Interviewer: How does a binder grip a surface where greasy side chains lie among positive charges and exposed backbone? That is the problem at this site of strands and loops on a Streptomycetaceae integrase.

The target: MAASNSSREVRGLTGDELLALPAVIDLDTSNRALMIGRSTGYGLAKQGQYPVKVLRLGNAYRVVTADLLKLLGLERPQAGGDQGGERSERHGLAA

The starting 64-residue minibinder: SPKVYELQTKAEDLYRQYLASGKKDAKLKEEIKNAAKEVVKAMAPGLSDEGQKEIVADLVRDVN

Predicted complex (target, then binder):
């Protein structure tokens, strides 16, 4: 039964969860990452006031995860400790 | 970026025209899909082709 009444509460995502997001997310997921309520998030997106760029087409709203991560300070593409992670080059070929 | 803004505006305008047609203009439907591809490519150039394709498919779900 648990906490089924999370209708108005926005739950954030952990850093690990944020870094595991797909390259693009829906607005509900972006709202969770930014701790913004559903109604507020959609209103801001429609008015062009959302904190990150929102691709809108009809009823579909999409956020590029890289933009979200940059806003949240999680992305370090040029970290001094040069990560062993992959750029899109050779890694993309393995996929 | 002026390019991203222009591409996004084009996609929205096409969608608005598509709605006005009662969602019956196959040419507009195709143009919306192509416009969405351009927006995604401009907004997320680092995504793989598969990732971009999935975003486009989700964005145009209501167009189909």
């Amino acid at each position: 039964m648990a906490a089924s009444n999370s209708s108005r509460e926005v739950r954030g995502l952990t850093g690990d969860e944020l870094l595991a997001l797909p390259a693009v997310i829906d607005l509900d997921t972006s709202n969770r990452a930014l701790m913004i309520g559903r109604s507020t998030g959609y209103g801001l997106a429609k008015q062009g006031q959302y904190p990150v760029k929102v691709l809108r087409l009809g009823n579909a709203y999409r956020v590029v995860t890289a933009d979200l991560l940059k806003l949240l300070g999680l992305e370090r593409p040029q970290a001094g400790g040069d990560q062993g992670g992959e750029r899109s080059e050779r890694h993309g070929l393995a996929a | 970026s002026p390019k991203v803004y222009e591409l996004q505006t084009k996609a929205e305008d096409l969608y608005r025209q598509y709605l006005a047609s009662g969602k019956k203009d196959a040419k507009l439907k195709e143009e919306i899909k192509n416009a969405a591809k351009e927006v995604v490519k401009a907004m997320a150039p680092g995504l793989s082709d598969e990732g971009q394709k999935e975003i486009v498919a989700d964005l145009v779900r209501d167009v189909n």

Designer: It has to cover the nonpolar groups while leaving the polar ones with partners. All structures and binding effects here, however believable, are computed rather than measured.

Interviewer: Each design alters the best binder so far, our baseline. What about Tyr15 to Ser with Gly46 to His?

Designer: The pair underperforms in silico. Tyr15, in helix 1, rests against target Leu57 and Gly58, while loop residue Gly46 has no steady partner. Serine probably covers too little, but no reliable complex emerges to confirm that.

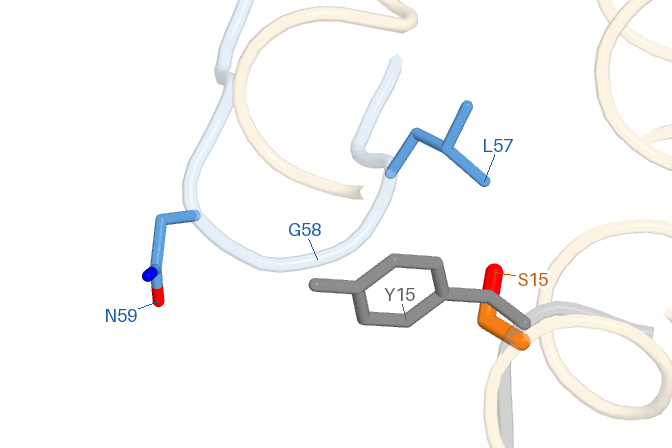
Tyr15 to Ser, overlaid on the baseline pose by target Leu57 and Gly58, with the old side chain gray, the new orange and the target blue. The close-ups each come from a single predicted structure, whose polar contacts are dashed; some don't hold up in repeat predictions, and the text doesn't count them.

Interviewer: And Val4 to Arg, Tyr15 to Glu and Ala44 to Gln?

Designer: The predicted effect is negative, and the binder's placement is uncertain. Val4 and Ala44 make little contact, so I suspect the trade of a ring for a charge beside target Leu57.

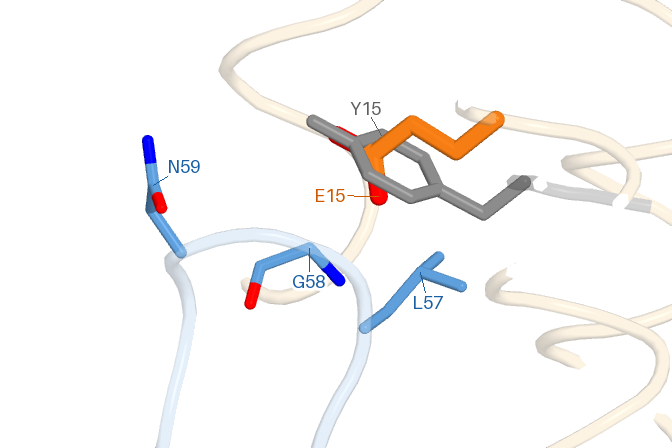
Tyr15 to Glu, near target Leu57 and Gly58.

Interviewer: Met43 to Tyr with Leu59 to Phe?

Designer: That is predicted to be harmful. Met43, in helix 2, touches target Lys53, Leu55 and Val64; Leu59, in helix 3, touches target Leu55 and Arg62. Two rings might crowd this shared patch, though their positions are unresolved.

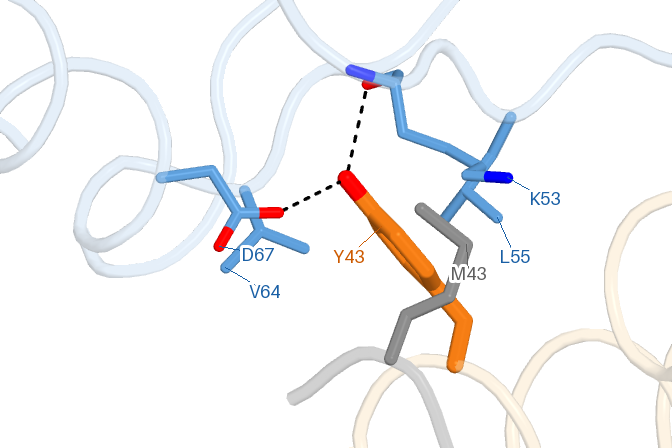
Met43 to Tyr, near target Lys53, Leu55 and Val64.

Interviewer: Gln8 to Ile, Ile32 to Tyr and Asp62 to His?

Designer: They are predicted to diminish binding, with no dependable structure. Isoleucine's side chain cannot reproduce Gln8's hydrogen bond to the target's Val54 backbone, and tyrosine may fit poorly where Ile32 meets target Leu57.

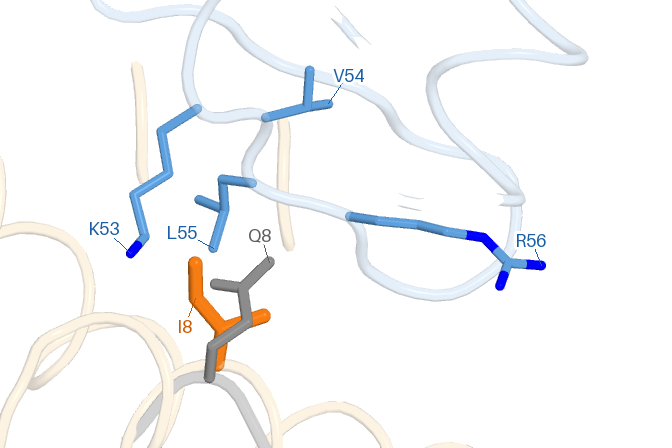
Gln8 to Ile, overlaid by target Val54 and Leu55.

Interviewer: Suppose Tyr15 to Ser comes with Asp58 to Glu and Val60 to Leu.

Designer: The design underperforms in silico. It removes Tyr15's ring and lengthens the acid that forms a salt bridge with target Arg62. Either could matter, but the new contacts are unknown.

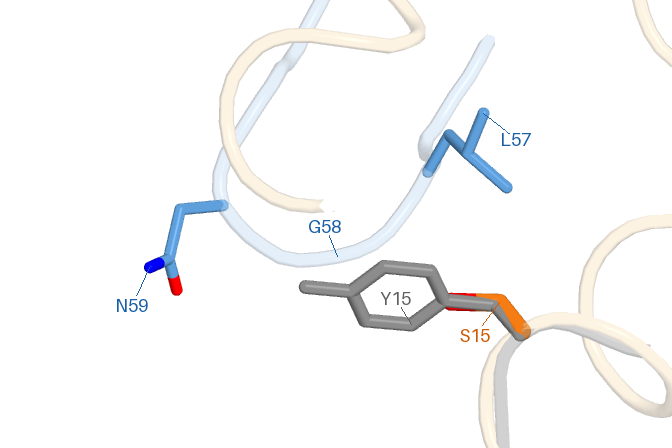
Tyr15 to Ser, overlaid by target Leu57 and Gly58.

Interviewer: Met43 to Ser, Leu59 to Ile and Asp62 to Leu?

Designer: Their predicted effect is negative, leaving no clear binding mode. Shrinking Met43 and reshaping Leu59 may uncover target Leu55, which both touch in the baseline.

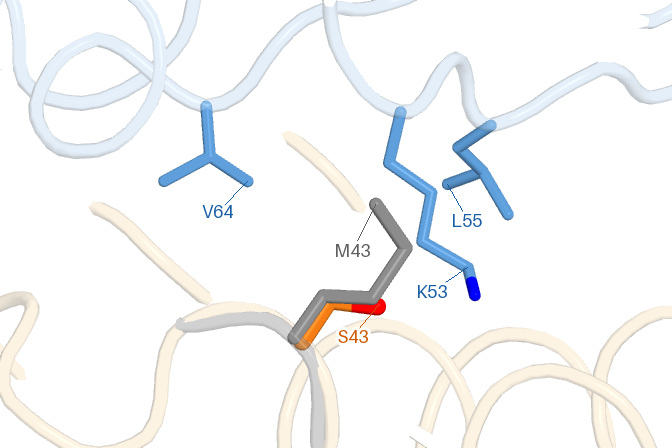
Met43 to Ser, overlaid by target Lys53, Leu55 and Val64.

Interviewer: Ala11 to Arg, Val39 to Met and Asp58 to Glu?

Designer: These are predicted to be harmful. All three grow, beside target Leu57, Leu55 and Arg62 respectively. Crowding is plausible, but without a trustworthy pose it remains a guess.

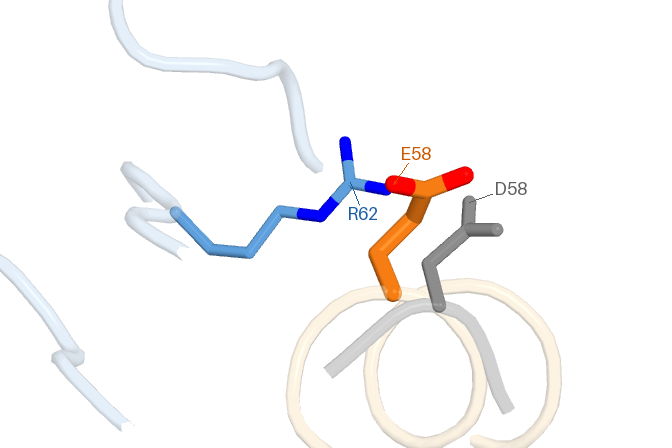
Asp58 to Glu, overlaid by target Arg62.

Interviewer: What about Gln17 to Arg, Ala26 to Lys and Lys33 to Tyr?

Designer: They are predicted to be harmless, with no real gain, so the baseline stays. None holds a steady target contact before or after. Elsewhere, binder Glu12 gains a hydrogen bond to the target's Leu57 backbone, without evident benefit.

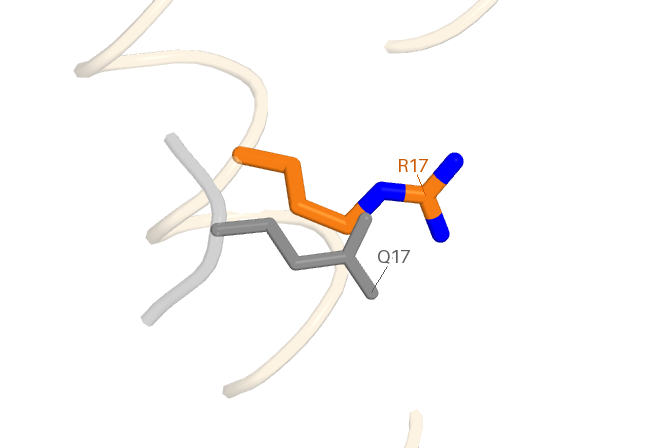
Gln17 to Arg, with no target residue close enough to draw.

Interviewer: Glu12 to Arg, Ala44 to Leu and Leu59 to Val?

Designer: This set is predicted to diminish binding, and its docking is doubtful. Glu12 pairs with target Arg56, so reversing its charge probably brings repulsion. Valine also has less reach toward target Leu55.

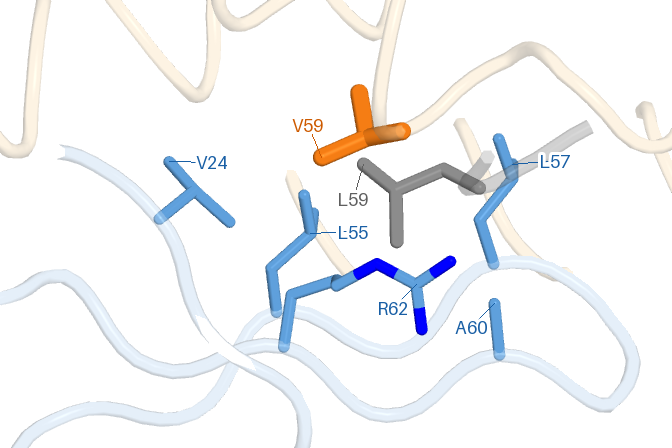
Leu59 to Val, near target Leu55 and Arg62.

Interviewer: Val4 to Trp, Gln8 to Phe and Leu59 to Glu?

Designer: They underperform in silico, with no settled pose. Phenylalanine lacks Gln8's hydrogen-bonding amide, and burying glutamate against target Leu55 would likely be costly.

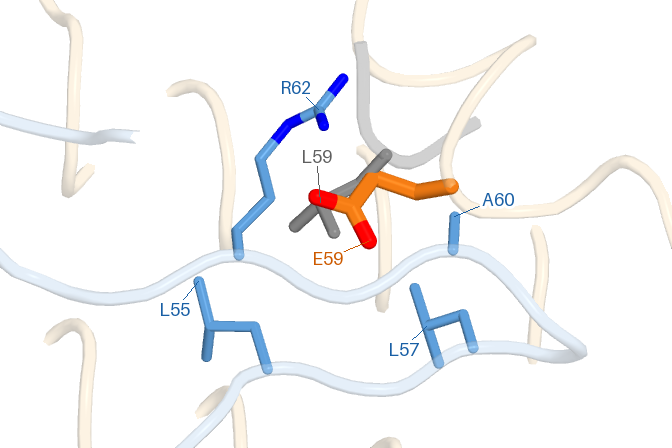
Leu59 to Glu, near target Leu55 and Arg62.

Interviewer: Leu47 to Phe, Ile55 to Glu and Asp58 to Pro?

Designer: The predicted effect is negative, and the interface is unresolved. Binder Leu47 and Ile55 lie against target Ala23 and Val24 respectively, an unpromising place for a charge. Proline removes the acid that pairs with target Arg62 and may distort helix 3.

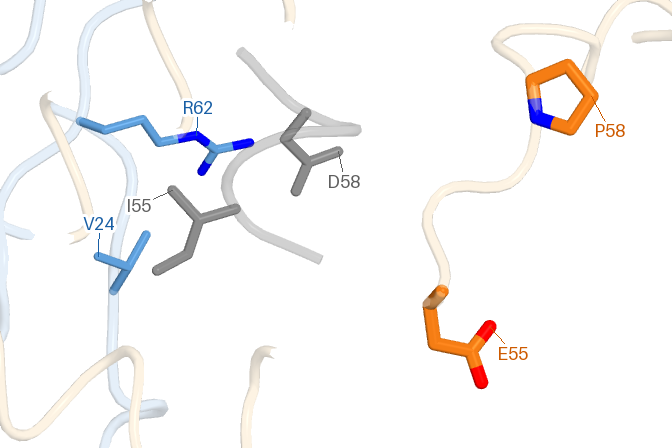
Asp58 to Pro and Ile55 to Glu, overlaid by target Val24 and Arg62.

Interviewer: Gln8 to Tyr with Leu59 to Gln?

Designer: Together they are predicted to be harmful. Both original residues touch target Leu55, and extra bulk at one with polarity at the other may spoil the fit. No convincing complex settles the question.

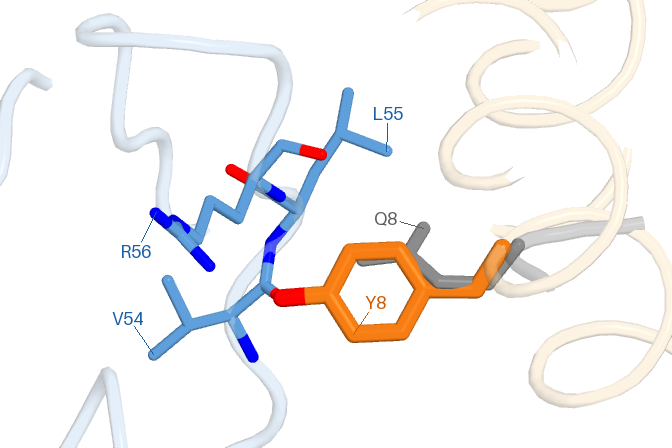
Gln8 to Tyr, overlaid by target Val54, Leu55 and Arg56.

Interviewer: Met43 to Tyr, Ile55 to Leu and Asp62 to Thr?

Designer: This design outperforms in silico and becomes the baseline. Tyr43 keeps methionine's partners, adds target Val54, and hydrogen-bonds to the target backbone at Lys53 and Arg62. Binder Leu55 retains target Val24 and reaches target Leu55 and Arg62. Thr62 only grazes the surface, and binder Leu47 loses target Ala23.

Broader packing probably helps, though no replacement is isolated. Tyr43 also appears in the unfavorable pairing with Phe59, so its companions matter.

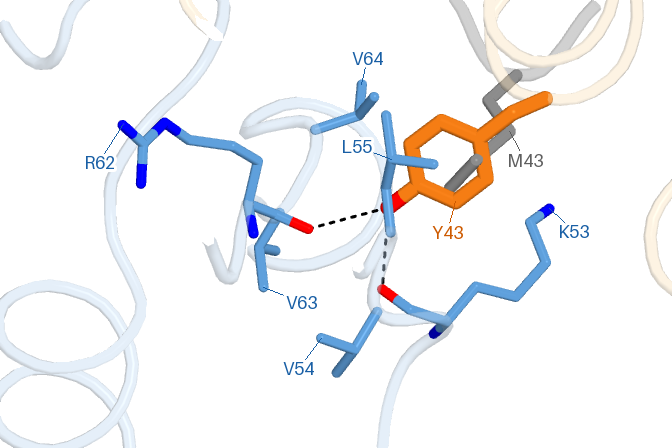
Met43 to Tyr, near target Lys53, Val54, Leu55 and Arg62.

Interviewer: From there, Glu6 to Gln, Thr62 to Asn and Val63 to Ala?

Designer: They are predicted to boost binding, and all carry forward. Asn62 and Ala63 form backbone-to-backbone hydrogen bonds with target Ala60 and Asn59 respectively, while position 63 still touches target Leu57. Perhaps the new side chains let the main chain settle closer.

Gln6 stays out of contact. Binder Ile32 and Leu59 gain packing against target Leu57 and Arg62 respectively, while Tyr43 loses its hydrogen bond to the latter.

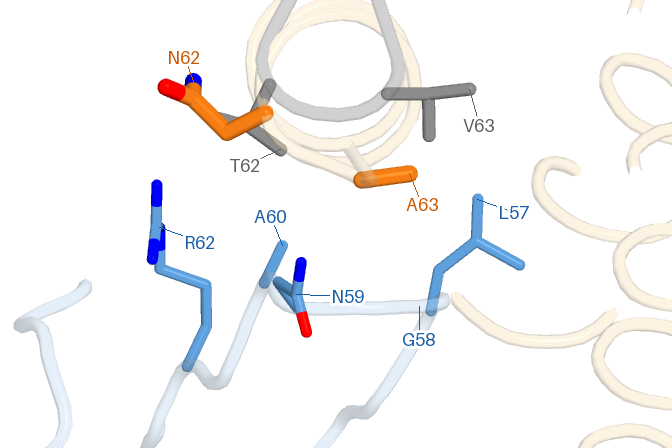
Val63 to Ala and Thr62 to Asn, near target Leu57, Asn59 and Ala60.

Interviewer: Ala11 to Phe with Tyr43 to Ser?

Designer: The predicted effect is strongly negative, with no credible pose. Serine probably cannot replace the ring lying across target Lys53, Val54 and Leu55, and phenylalanine may crowd target Leu57, which Ala11 just brushes.

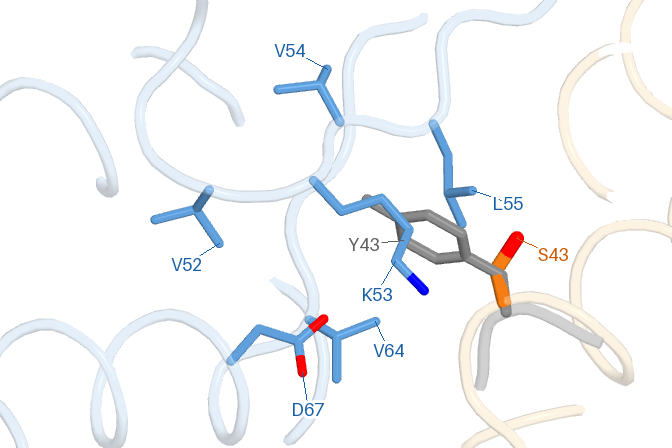
Tyr43 to Ser, near target Lys53, Val54 and Leu55.

Interviewer: Tyr5 to Pro, Tyr43 to Ile and Asn62 to Asp?

Designer: That underperforms badly in silico. Of tyrosine's partners, Ile43 keeps only target Leu55. Asp62 gains a salt bridge to target Arg62, and binder Val39 meets target Leu55, but the backbone bonds from binder positions 62 and 63 disappear. Pro5, though out of contact, may unsettle helix 1.

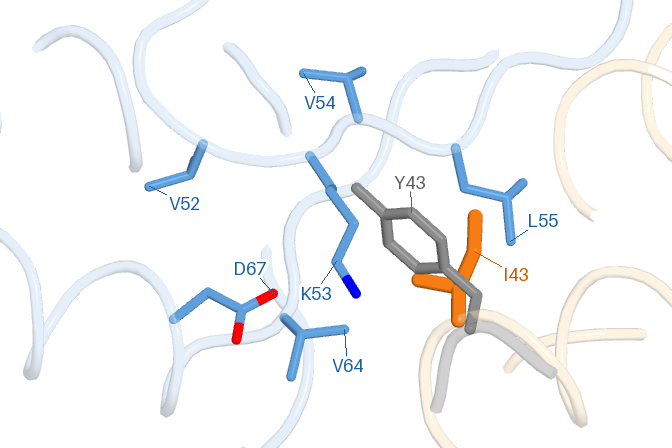
Tyr43 to Ile, near target Lys53, Val54 and Leu55.

Interviewer: Tyr43 to Ala, Leu55 to Val and Asp58 to Pro?

Designer: These are predicted to be very harmful, and the binder cannot be reliably placed. Smaller side chains likely sacrifice packing around target Val24 and Leu55, while proline cannot keep the salt bridge to target Arg62.

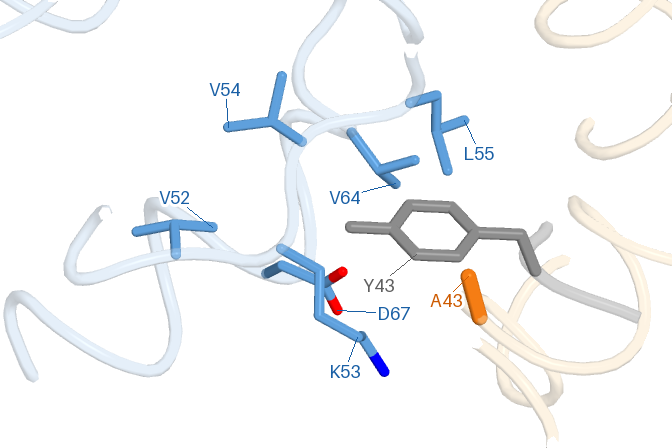
Tyr43 to Ala, near target Lys53, Val54 and Leu55.

Interviewer: Ala11 to Lys, Asp58 to Glu and Ala63 to Leu?

Designer: They are predicted to diminish binding sharply. Leucine might disrupt Ala63's backbone bond with target Asn59, lysine brings charge near target Leu57, and glutamate may shift the salt bridge. The structure is too uncertain to distinguish these.

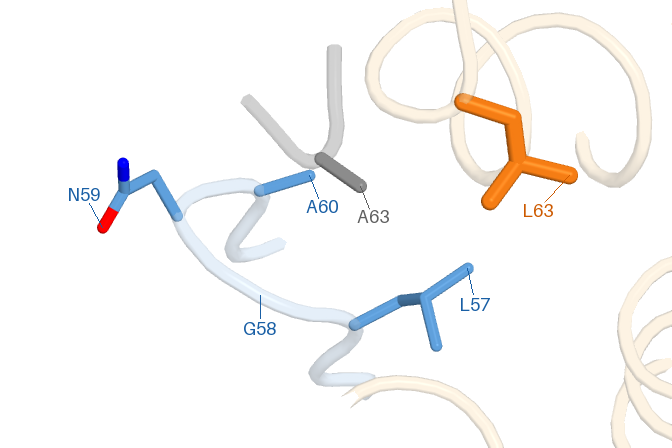
Ala63 to Leu, overlaid by target Leu57 and Asn59.

Interviewer: Ala36 to Met with Leu47 to Phe?

Designer: The pair is predicted to be helpful and is kept. Met36 reaches from helix 2 to target Leu57, where alanine has no steady contact. Phe47 spans target Ala23, Val24 and Val64, whereas leucine meets only Val24. Binder Leu59 trades target Leu57 for Ala60. Covering more nonpolar surface is the likely benefit.

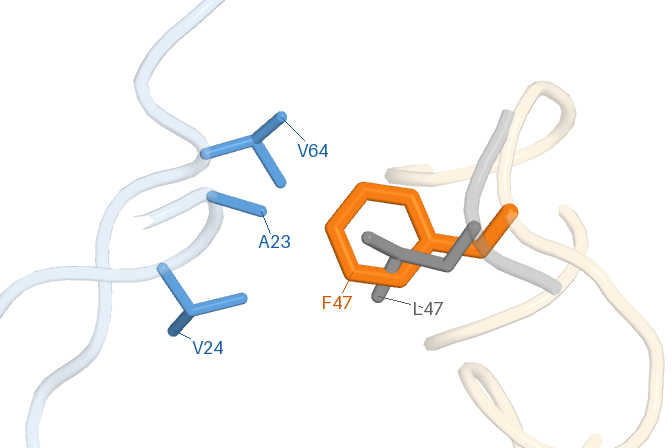
Leu47 to Phe, near target Ala23, Val24 and Val64.

Interviewer: Which design is best overall?

Designer: That one, which far outperforms the start in silico. It carries Gln6, Met36, Tyr43, Phe47, Leu55, Asn62 and Ala63.

Its sequence: SPKVYQLQTKAEDLYRQYLASGKKDAKLKEEIKNAMKEVVKAYAPGFSDEGQKELVADLVRNAN

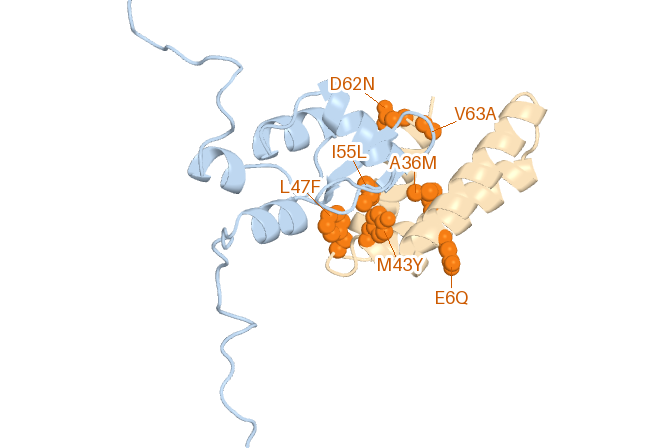
The final complex, with the target pale blue, the binder pale orange and side chains that differ from the start as orange spheres.

Interviewer: So what does this target want from a binder?

Designer: The predictions favor broad nonpolar coverage. Binder Tyr15, Ile32, Met36, Val60 and Ala63 gather around target Leu57. An aromatic Tyr43 and an aliphatic Leu59 cover target Leu55, while binder Phe47 and Leu55 cover the patch around target Val24.

They also favor polar partners alongside: binder Gln8 and Glu12 bonding to the target backbone from Arg56 to Gly58, binder Asp58 pairing with target Arg62, and a small residue at 63 whose backbone meets target Asn59.

Although the replacements come in groups, the predictions argue against losing the rings at binder positions 15 and 43, making 59 polar, enlarging 11 or 63, or putting proline in a helix.